# A nanobody against a YitH acetyltransferase domain

The target, a YitH acetyltransferase (GNAT) domain-containing protein from Actinomycetes: MYYPDAVTLHEGAVPDDFLPGVDTASPGCSVKDSFATLDLTSYGFGVLFHAQWIHRPAGLPVAAAPGLRTERVATAARLRDWQDAWHGGAGAPDVFRPALLDDPSVLVLAVLDGDDLAGGAVLNRGSGPVGVSNLYATDPGGTAAIWSSAITAAADHFPGLPLVGYERGDGLTPALAGGFTVLGPLRVWLHSSSSRRRLRVG

The starting nanobody: QVQLVESGGGLVQAGDSLRLSCAASGRTEEILLMGWFRQAPGKERERVASIFAENGRIDYADSVKGRFTISRDNAKRTLYLQMNTLKPEDTAVYYCAAPYSEYIQYWGQGTQVTVSS

Predicted complex (target, then binder):
Amino acid sequence: MYYPDAVTLHEGAVPDDFLPGVDTASPGCSVKDSFATLDLTSYGFGVLFHAQWIHRPAGLPVAAAPGLRTERVATAARLRDWQDAWHGGAGAPDVFRPALLDDPSVLVLAVLDGDDLAGGAVLNRGSGPVGVSNLYATDPGGTAAIWSSAITAAADHFPGLPLVGYERGDGLTPALAGGFTVLGPLRVWLHSSSSRRRLRVG
Amino acid sequence: QVQLVESGGGLVQAGDSLRLSCAASGRTEEILLMGWFRQAPGKERERVASIFAENGRIDYADSVKGRFTISRDNAKRTLYLQMNTLKPEDTAVYYCAAPYSEYIQYWGQGTQVTVSS
Repeated sequence: MYYPDAVTLHEGAVPDDFLPGVDTASPGCSVKDSFATLDLTSYGFGVLFHAQWIHRPAGLPVAAAPGLRTERVATAARLRDWQDAWHGGAGAPDVFRPALLDDPSVLVLAVLDGDDLAGGAVLNRGSGPVGVSNLYATDPGGTAAIWSSAITAAADHFPGLPLVGYERGDGLTPALAGGFTVLGPLRVWLHSSSSRRRLRVG
Repeated sequence: QVQLVESGGGLVQAGDSLRLSCAASGRTEEILLMGWFRQAPGKERERVASIFAENGRIDYADSVKGRFTISRDNAKRTLYLQMNTLKPEDTAVYYCAAPYSEYIQYWGQGTQVTVSS
């Protein structure tokens, strides 16, 4: 759900081969172009954003984040609070559905300063490394500490595994400071008709 | 964080024109897609127009095609909607929107457009 719905797994992926299996009429139809090699313009897509894949080996030292603690988000009410903070207070109503909390491969991580939500991330164990996504800090100056907390939590919950994710724009710098390195570019394409996810006649 | 503020709405007569503006502030350099949506009383919000920054792709709802023009001024970080030949059915609150990711979309507070017959 919160990882790509259509993802290219090698540089030779061809749109004519995989797009017929993609529902471009559905809201939020996106393609993760994992190697930044596709041109989906003629298929009705535009680039939503550019990013860099990042990787962190297991076992590197982790900078301290004193005063912060982590907990698993385990209830729908806590997930709503977490989601509001992740969005920046504007409230996307149902991006993270409560059913996500029942997925044993997923850890929705809250980072707390006392009783206050200071940030979070989603950790997802796939077939190899642990994916880190949707990392946020409620104070932009605190992002490095949120990375340290997420890295520590990943090591506690999924010991011995490397971390992967992607970051964009100003979010890249604190990840690199936390021991991640860049693996290569990606971009996410969005189908223009997906902005018509409301009911239509015709 | 991105903030969007719409302006330019008002009361006009059928056949008139209006131009809406949406001023974007905050971390706007990473926004590659912007659009206009509208919501009439008792109806669901619908897309009016959208524009992708990199390839220049523009998409319009069928109901406004040929009458409305979306444009953006990257230097001013402003999105425009030129609305010509307005009809009473164009009456709605118009919202500016800027998707940030697959999951996060920023919205303005909206500006009212009322077209009397």

The site spans the target's strand residues Phe45 to His50, its helical Trp86 and His87, and loops bearing Tyr2, Arg168 and Ser192. Numbering is sequential along each chain, not by an antibody scheme. All structures and binding changes here are computed predictions, not measurements. Each mutant is built on, and compared with, the best design so far: the baseline.

## The loops facing His50, Arg168 and Trp86

The binder's Glu54 in CDR2 hydrogen-bonds to the target's His50, and its Tyr100 in CDR3 lies against Arg168, bonding to it through the backbone. Do E54L and Y100P damage the interface?

Yes, predicted binding suffers badly, and no reliable pose emerges. Proline lacks an amide hydrogen and restricts the backbone, which may disturb the Arg168 bond.

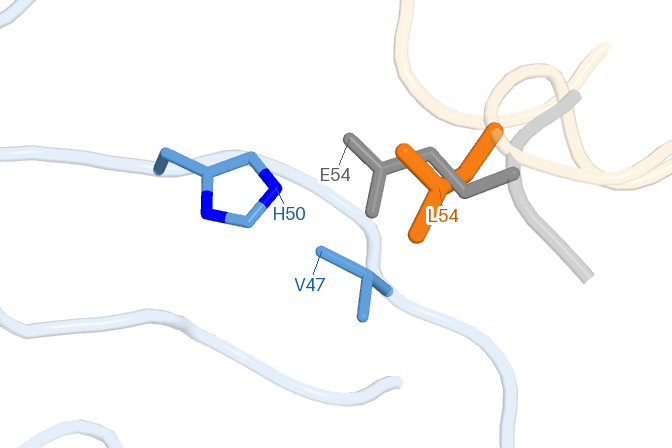
E54L laid onto the baseline pose near Val47 and His50, with the old side chain gray, the new one orange and target residues blue. In every panel, a dashed line is a polar contact in that particular model; the text counts only contacts that most of the models share.

Would E30R, Y103M and I104F be a step backward, given that Glu30 in CDR1 forms a salt bridge with the target's Arg168, Tyr103 contacts its Met1, Tyr2, Trp86 and Val95, and Ile104 touches Trp86?

Yes, modelled binding worsens and the pose shifts. Arg30 moves to the target's Gly169 and Phe104 to Leu199, while Met103 keeps only Trp86 and Val95. Losing the salt bridge and Tyr103's hydrogen bonds may both contribute.

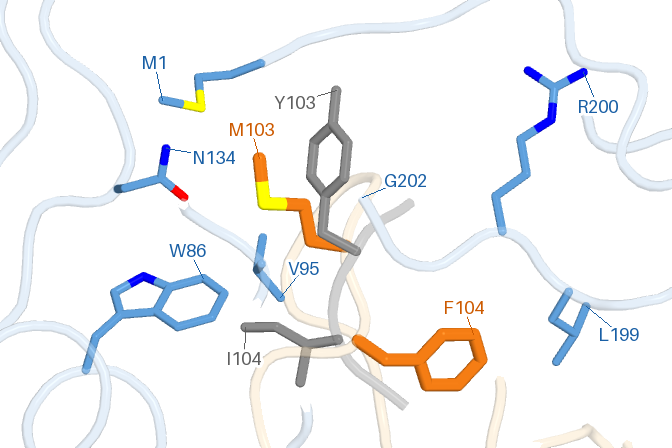
Y103M and I104F with the target's Trp86, Val95 and Leu199.

Phe52 in CDR2 rests on the target's Gly46, Val47 and Ser192, and Tyr103 reaches its Tyr2 and Trp86. Is the interaction likely to be reinforced by F52L and Y103T?

No, it is predicted to be severely undermined, with no dependable placement. Both side chains shrink, plausibly leaving two patches underfilled.

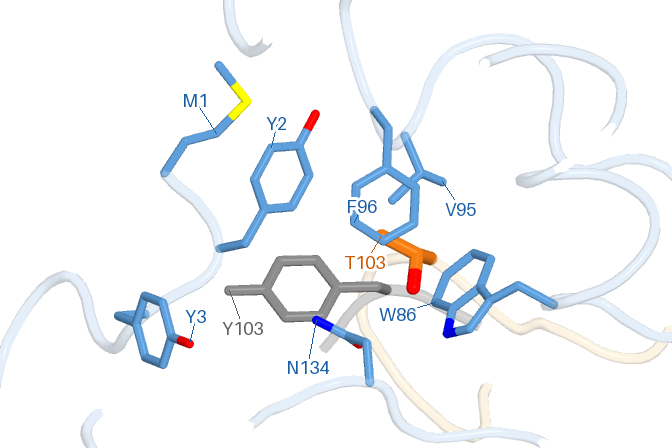
Y103T laid onto the baseline pose near the target's Tyr2, Trp86 and Val95.

## CDR2 and CDR3 along the target's strands

Do D59F, Y100L and I104F strengthen binding, when the original residues meet the target's Ser192, Arg168 and Trp86, respectively?

No, computed binding gets far weaker, and the pose is uncertain. Phenylalanine cannot replace Asp59's hydrogen bond to Ser192, one possible cause.

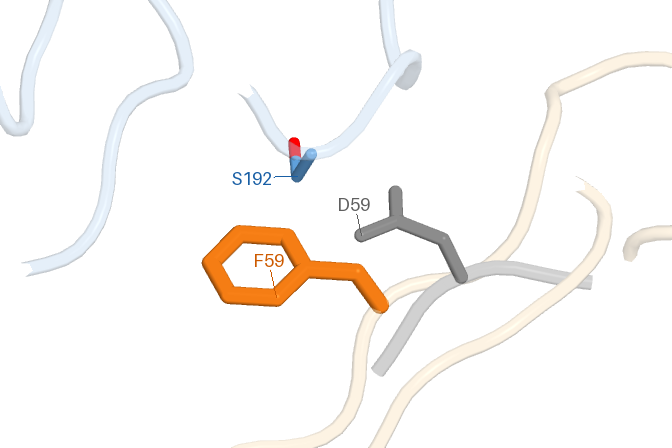
D59F beside the target's Ser192.

Phe52 covers the target's Gly46 and Val47, Pro99 grazes its Leu48, and Tyr106 has no steady partner. Is it true that F52W, P99I and Y106L would impair recognition?

True, predicted recognition is greatly impaired. Without a trustworthy pose, crowding by the larger tryptophan is only a guess.

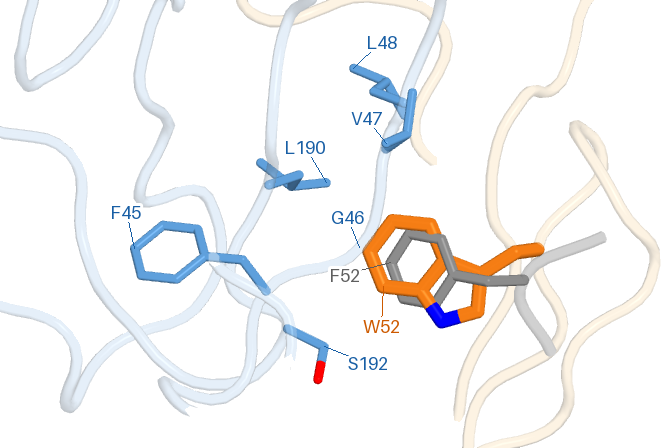
F52W by the target's Gly46, Val47 and Ser192.

Asn55 hydrogen-bonds to the target's Thr41, Tyr100 meets its Arg168, and Gln105 makes no lasting contact. Do N55D, Y100L and Q105E harm the interface?

Yes, binding is expected to suffer heavily. The mutant finds no convincing pose, so contacts cannot explain the loss.

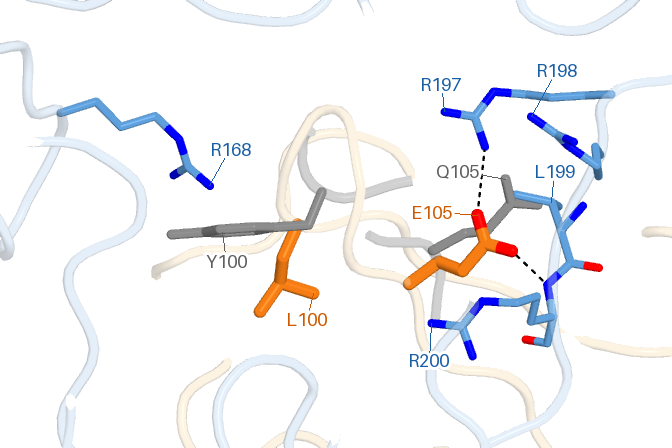
Q105E and Y100L with the target's Arg168 and Arg197 to Arg200.

Would E54V, N55D and S101D set the binder back, where Glu54 bonds to the target's His50, Asn55 bonds to Thr41, and Ser101 brushes Leu48, Phe49 and Arg168?

Yes, modelled binding worsens sharply, leaving no credible pose. Altering two neighbouring hydrogen-bonding residues may unsettle CDR2 in this baseline.

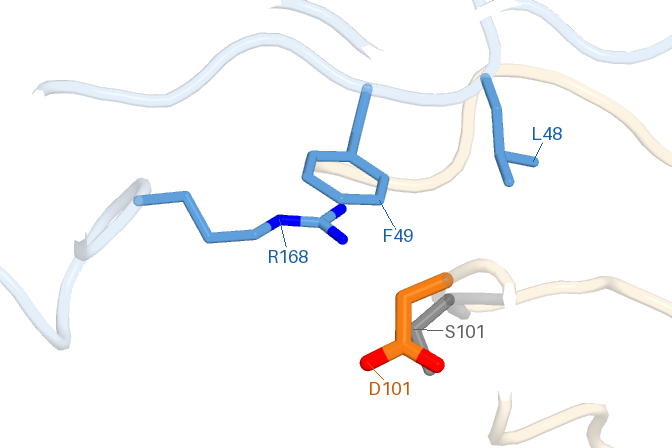
S101D near the target's Leu48, Phe49 and Arg168.

Asn55 sits at the target's Thr41, Ser101 skims its Phe49, and Glu102 lies against Phe49 and Val188. Are N55S, S101T and E102F likely to reinforce the interaction?

No, the prediction is much poorer, and the binder's position is unresolved. A rigid ring at 102 may fit less well than flexible glutamate.

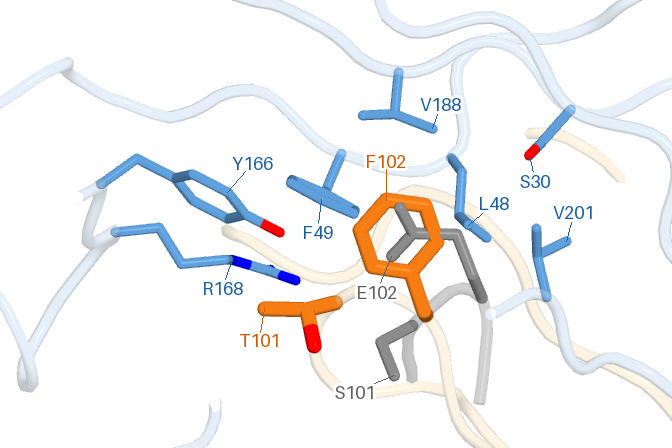
E102F and S101T by the target's Phe49, Arg168 and Val188.

Do L32A, F52H and N55M tighten binding, replacing residues that touch the target's Leu48, Gly46–Val47 and Thr41, respectively?

No, predicted binding gets weaker. Ala32 makes little contact, His52 bonds to the target's Val47 backbone, and Met55 spreads over Thr41, Gly46, Val47 and Trp189. These gains apparently fail to offset the lost packing and Thr41 hydrogen bond.

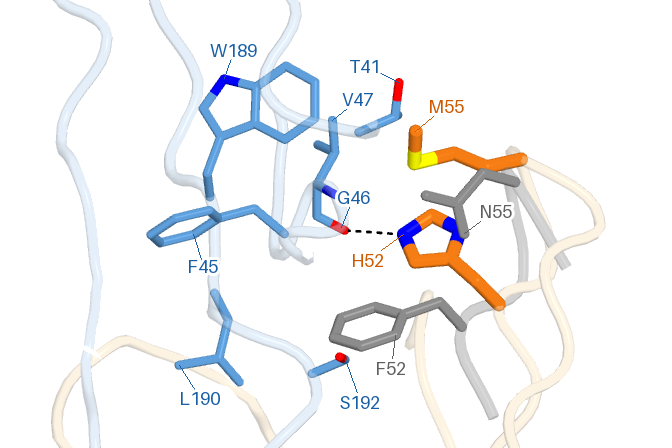
N55M and F52H with the target's Thr41, Gly46, Val47 and Trp189.

Asn55 bonds to the target's Thr41, while Tyr100 and, faintly, Ser101 meet its Arg168. Is it true that N55D, Y100L and S101D would impair recognition?

True, computed recognition falls steeply, with no settled pose to explain why. Every mutant carrying Y100L fares badly, but none tests it alone.

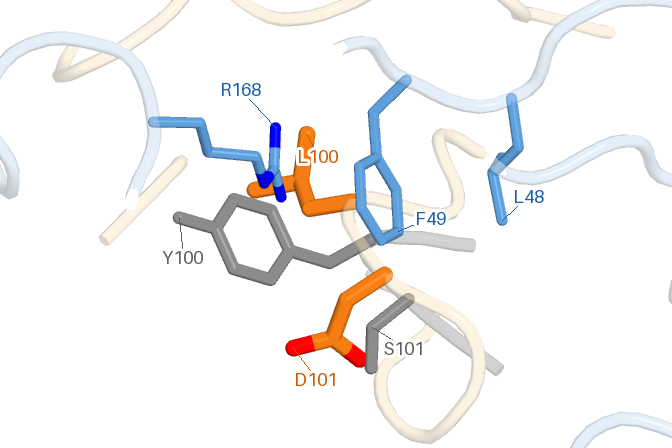
S101D and Y100L near the target's Leu48, Phe49 and Arg168.

## Around Leu48, Trp86 and His87

In CDR3, Pro99 only grazes the target's Leu48, and Ile104 rests on its Trp86. Do P99R and I104K damage the interface?

No, they are predicted to benefit binding, and this mutant becomes the baseline. Arg99 lies against the target's Leu48 and Leu190, while Lys104 keeps the Trp86 contact and hydrogen-bonds to its backbone. Long side chains with charged tips can offer both packing and polar bonds, which may be the advantage. The pose shifts, giving up Glu30's salt bridge and Asn55's bond to Thr41.

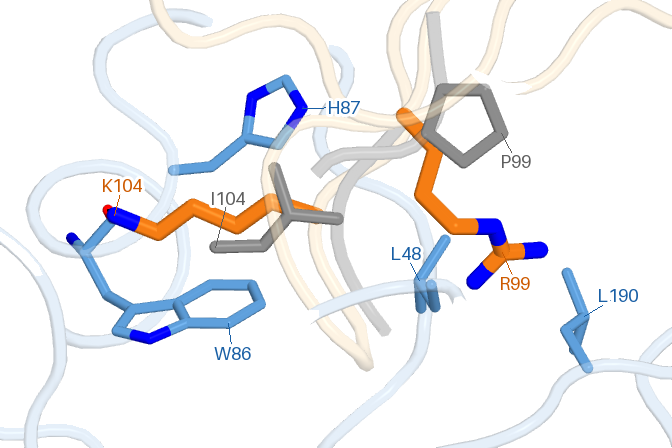
I104K and P99R with the target's Leu48, Trp86, His87 and Leu190.

Leu32 now touches the target's Leu48, Phe49 and Arg168, Glu54 meets Val47 and bonds to His50, and Ser101 brushes Leu48. Would L32G, E54V and S101D be a step backward?

No, they are a modelled step forward, and all three carry over. Val54 packs against the target's Val47 and His50 without the hydrogen bond. Asp101 reaches Phe49, perhaps using room vacated by Leu32, since Gly32 hardly contacts anything.

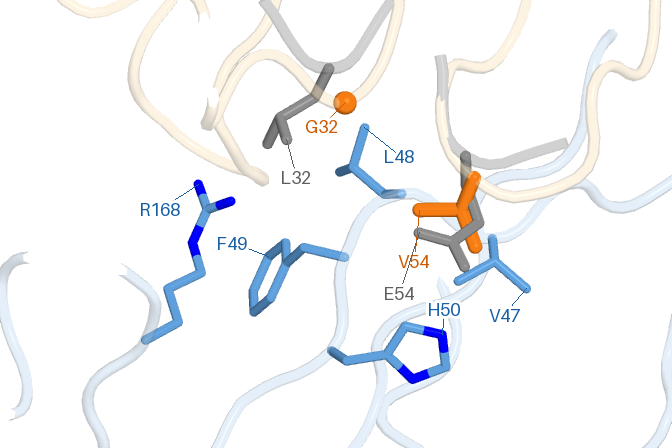
E54V and L32G by the target's Val47, Leu48, Phe49 and His50.

Asn55 now only skims the target's Thr41 and Phe45 to Val47, Tyr100 holds Arg168 through the backbone, and Tyr103 contacts Tyr2, Trp86 and Val95. Is the interaction likely to be reinforced by N55D, Y100I and Y103L?

Yes, it is predicted to be reinforced, making this the baseline. Asp55 touches the target's Gly46 and bonds to the Val47 backbone, Ile100 preserves the Arg168 bond, and Leu103 covers the same hydrophobic patch. Neither tyrosine ring seems necessary here. N55D, like E54V and S101D, also appears in earlier losing mutants, so its value probably depends on its surroundings.

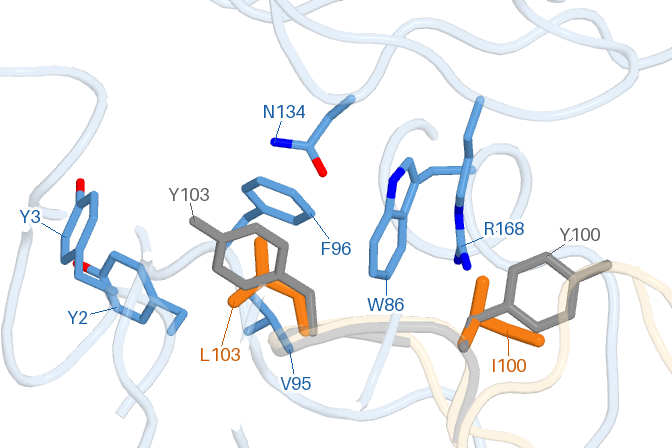
Y103L and Y100I with the target's Tyr2, Trp86, Val95 and Arg168.

Leu103 covers the target's Tyr2, Trp86 and Val95, while Tyr106 now lies against His87 and Gly89 and bonds to the His87 backbone. Do L103Y and Y106E strengthen binding?

No, computed binding gets far weaker. Tyr103 retains the same partners, but Glu106 scarcely reaches the target's His87, and nearby bonds from the binder's Gln1 and Gln105 vanish. That points toward Y106E without isolating it.

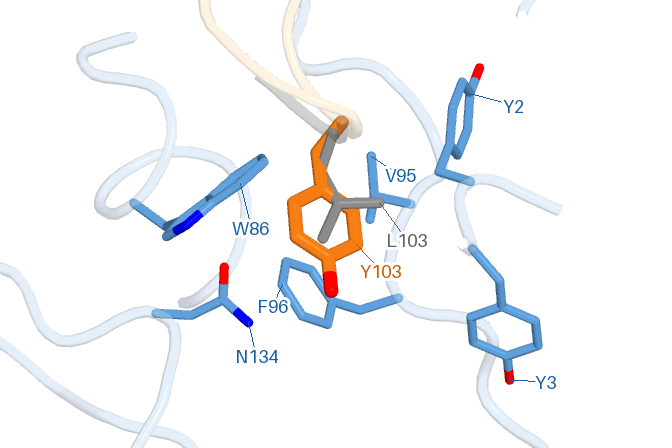
L103Y among the target's Tyr2, Trp86 and Val95.

Phe52 rests on the target's Gly46, Val47 and Leu190, Glu102 on Phe49 and Val188, and Tyr106 on His87 and Gly89. Is it true that F52L, E102R and Y106S would impair recognition?

True, predicted recognition drops greatly. Arg102 swings over to bond with the backbone of the target's Met1 to Tyr3, but Leu52 keeps only Gly46 and Ser106 nearly loses His87. The lost packing probably outweighs the new bonds.

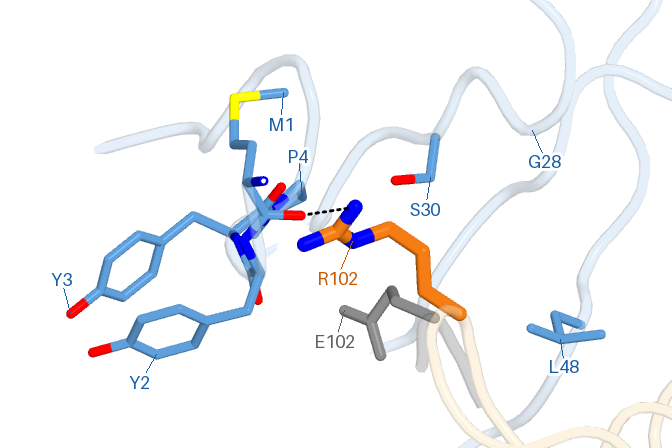
E102R with the target's Met1, Tyr2, Tyr3, Pro4 and Ser30.

## The whole interface

The best design carries L32G, E54V, N55D, P99R, Y100I, S101D, Y103L and I104K. It is predicted to bind far better than the start, with a confidently modelled interface.

Its sequence: QVQLVESGGGLVQAGDSLRLSCAASGRTEEIGLMGWFRQAPGKERERVASIFAVDGRIDYADSVKGRFTISRDNAKRTLYLQMNTLKPEDTAVYYCAARIDELKQYWGQGTQVTVSS

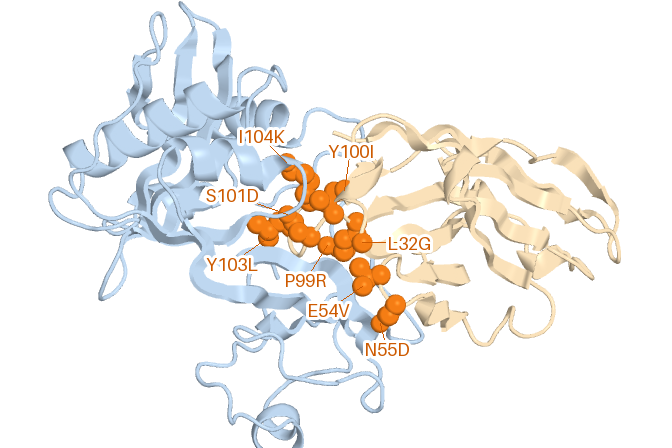
The final complex, with the target pale blue, the binder pale orange and side chains that differ from the start as orange spheres.

What does this target want from a binder? Along its Gly46 to His50 stretch, the predictions favor phenylalanine at binder position 52, a compact valine at 54, and a backbone-bonding aspartate at 55. They favor long Arg99 over the target's Leu48, and Asp101 and Glu102 at Phe49, alongside a tiny Gly32. The binder's Arg57 and Asp59 hold the target's Ser192, while positions 30 and 100 hold Arg168 through backbone bonds.

Around the target's Trp86 and His87, the predictions favor hydrophobic leucine at 103, lysine at 104 to pack and bond, and tyrosine at 106. They disfavor mutants that replace Phe52, Glu102 or Tyr106, or put proline or leucine at 100. Every substitution comes with others, so these preferences belong to combinations and may change with the pose.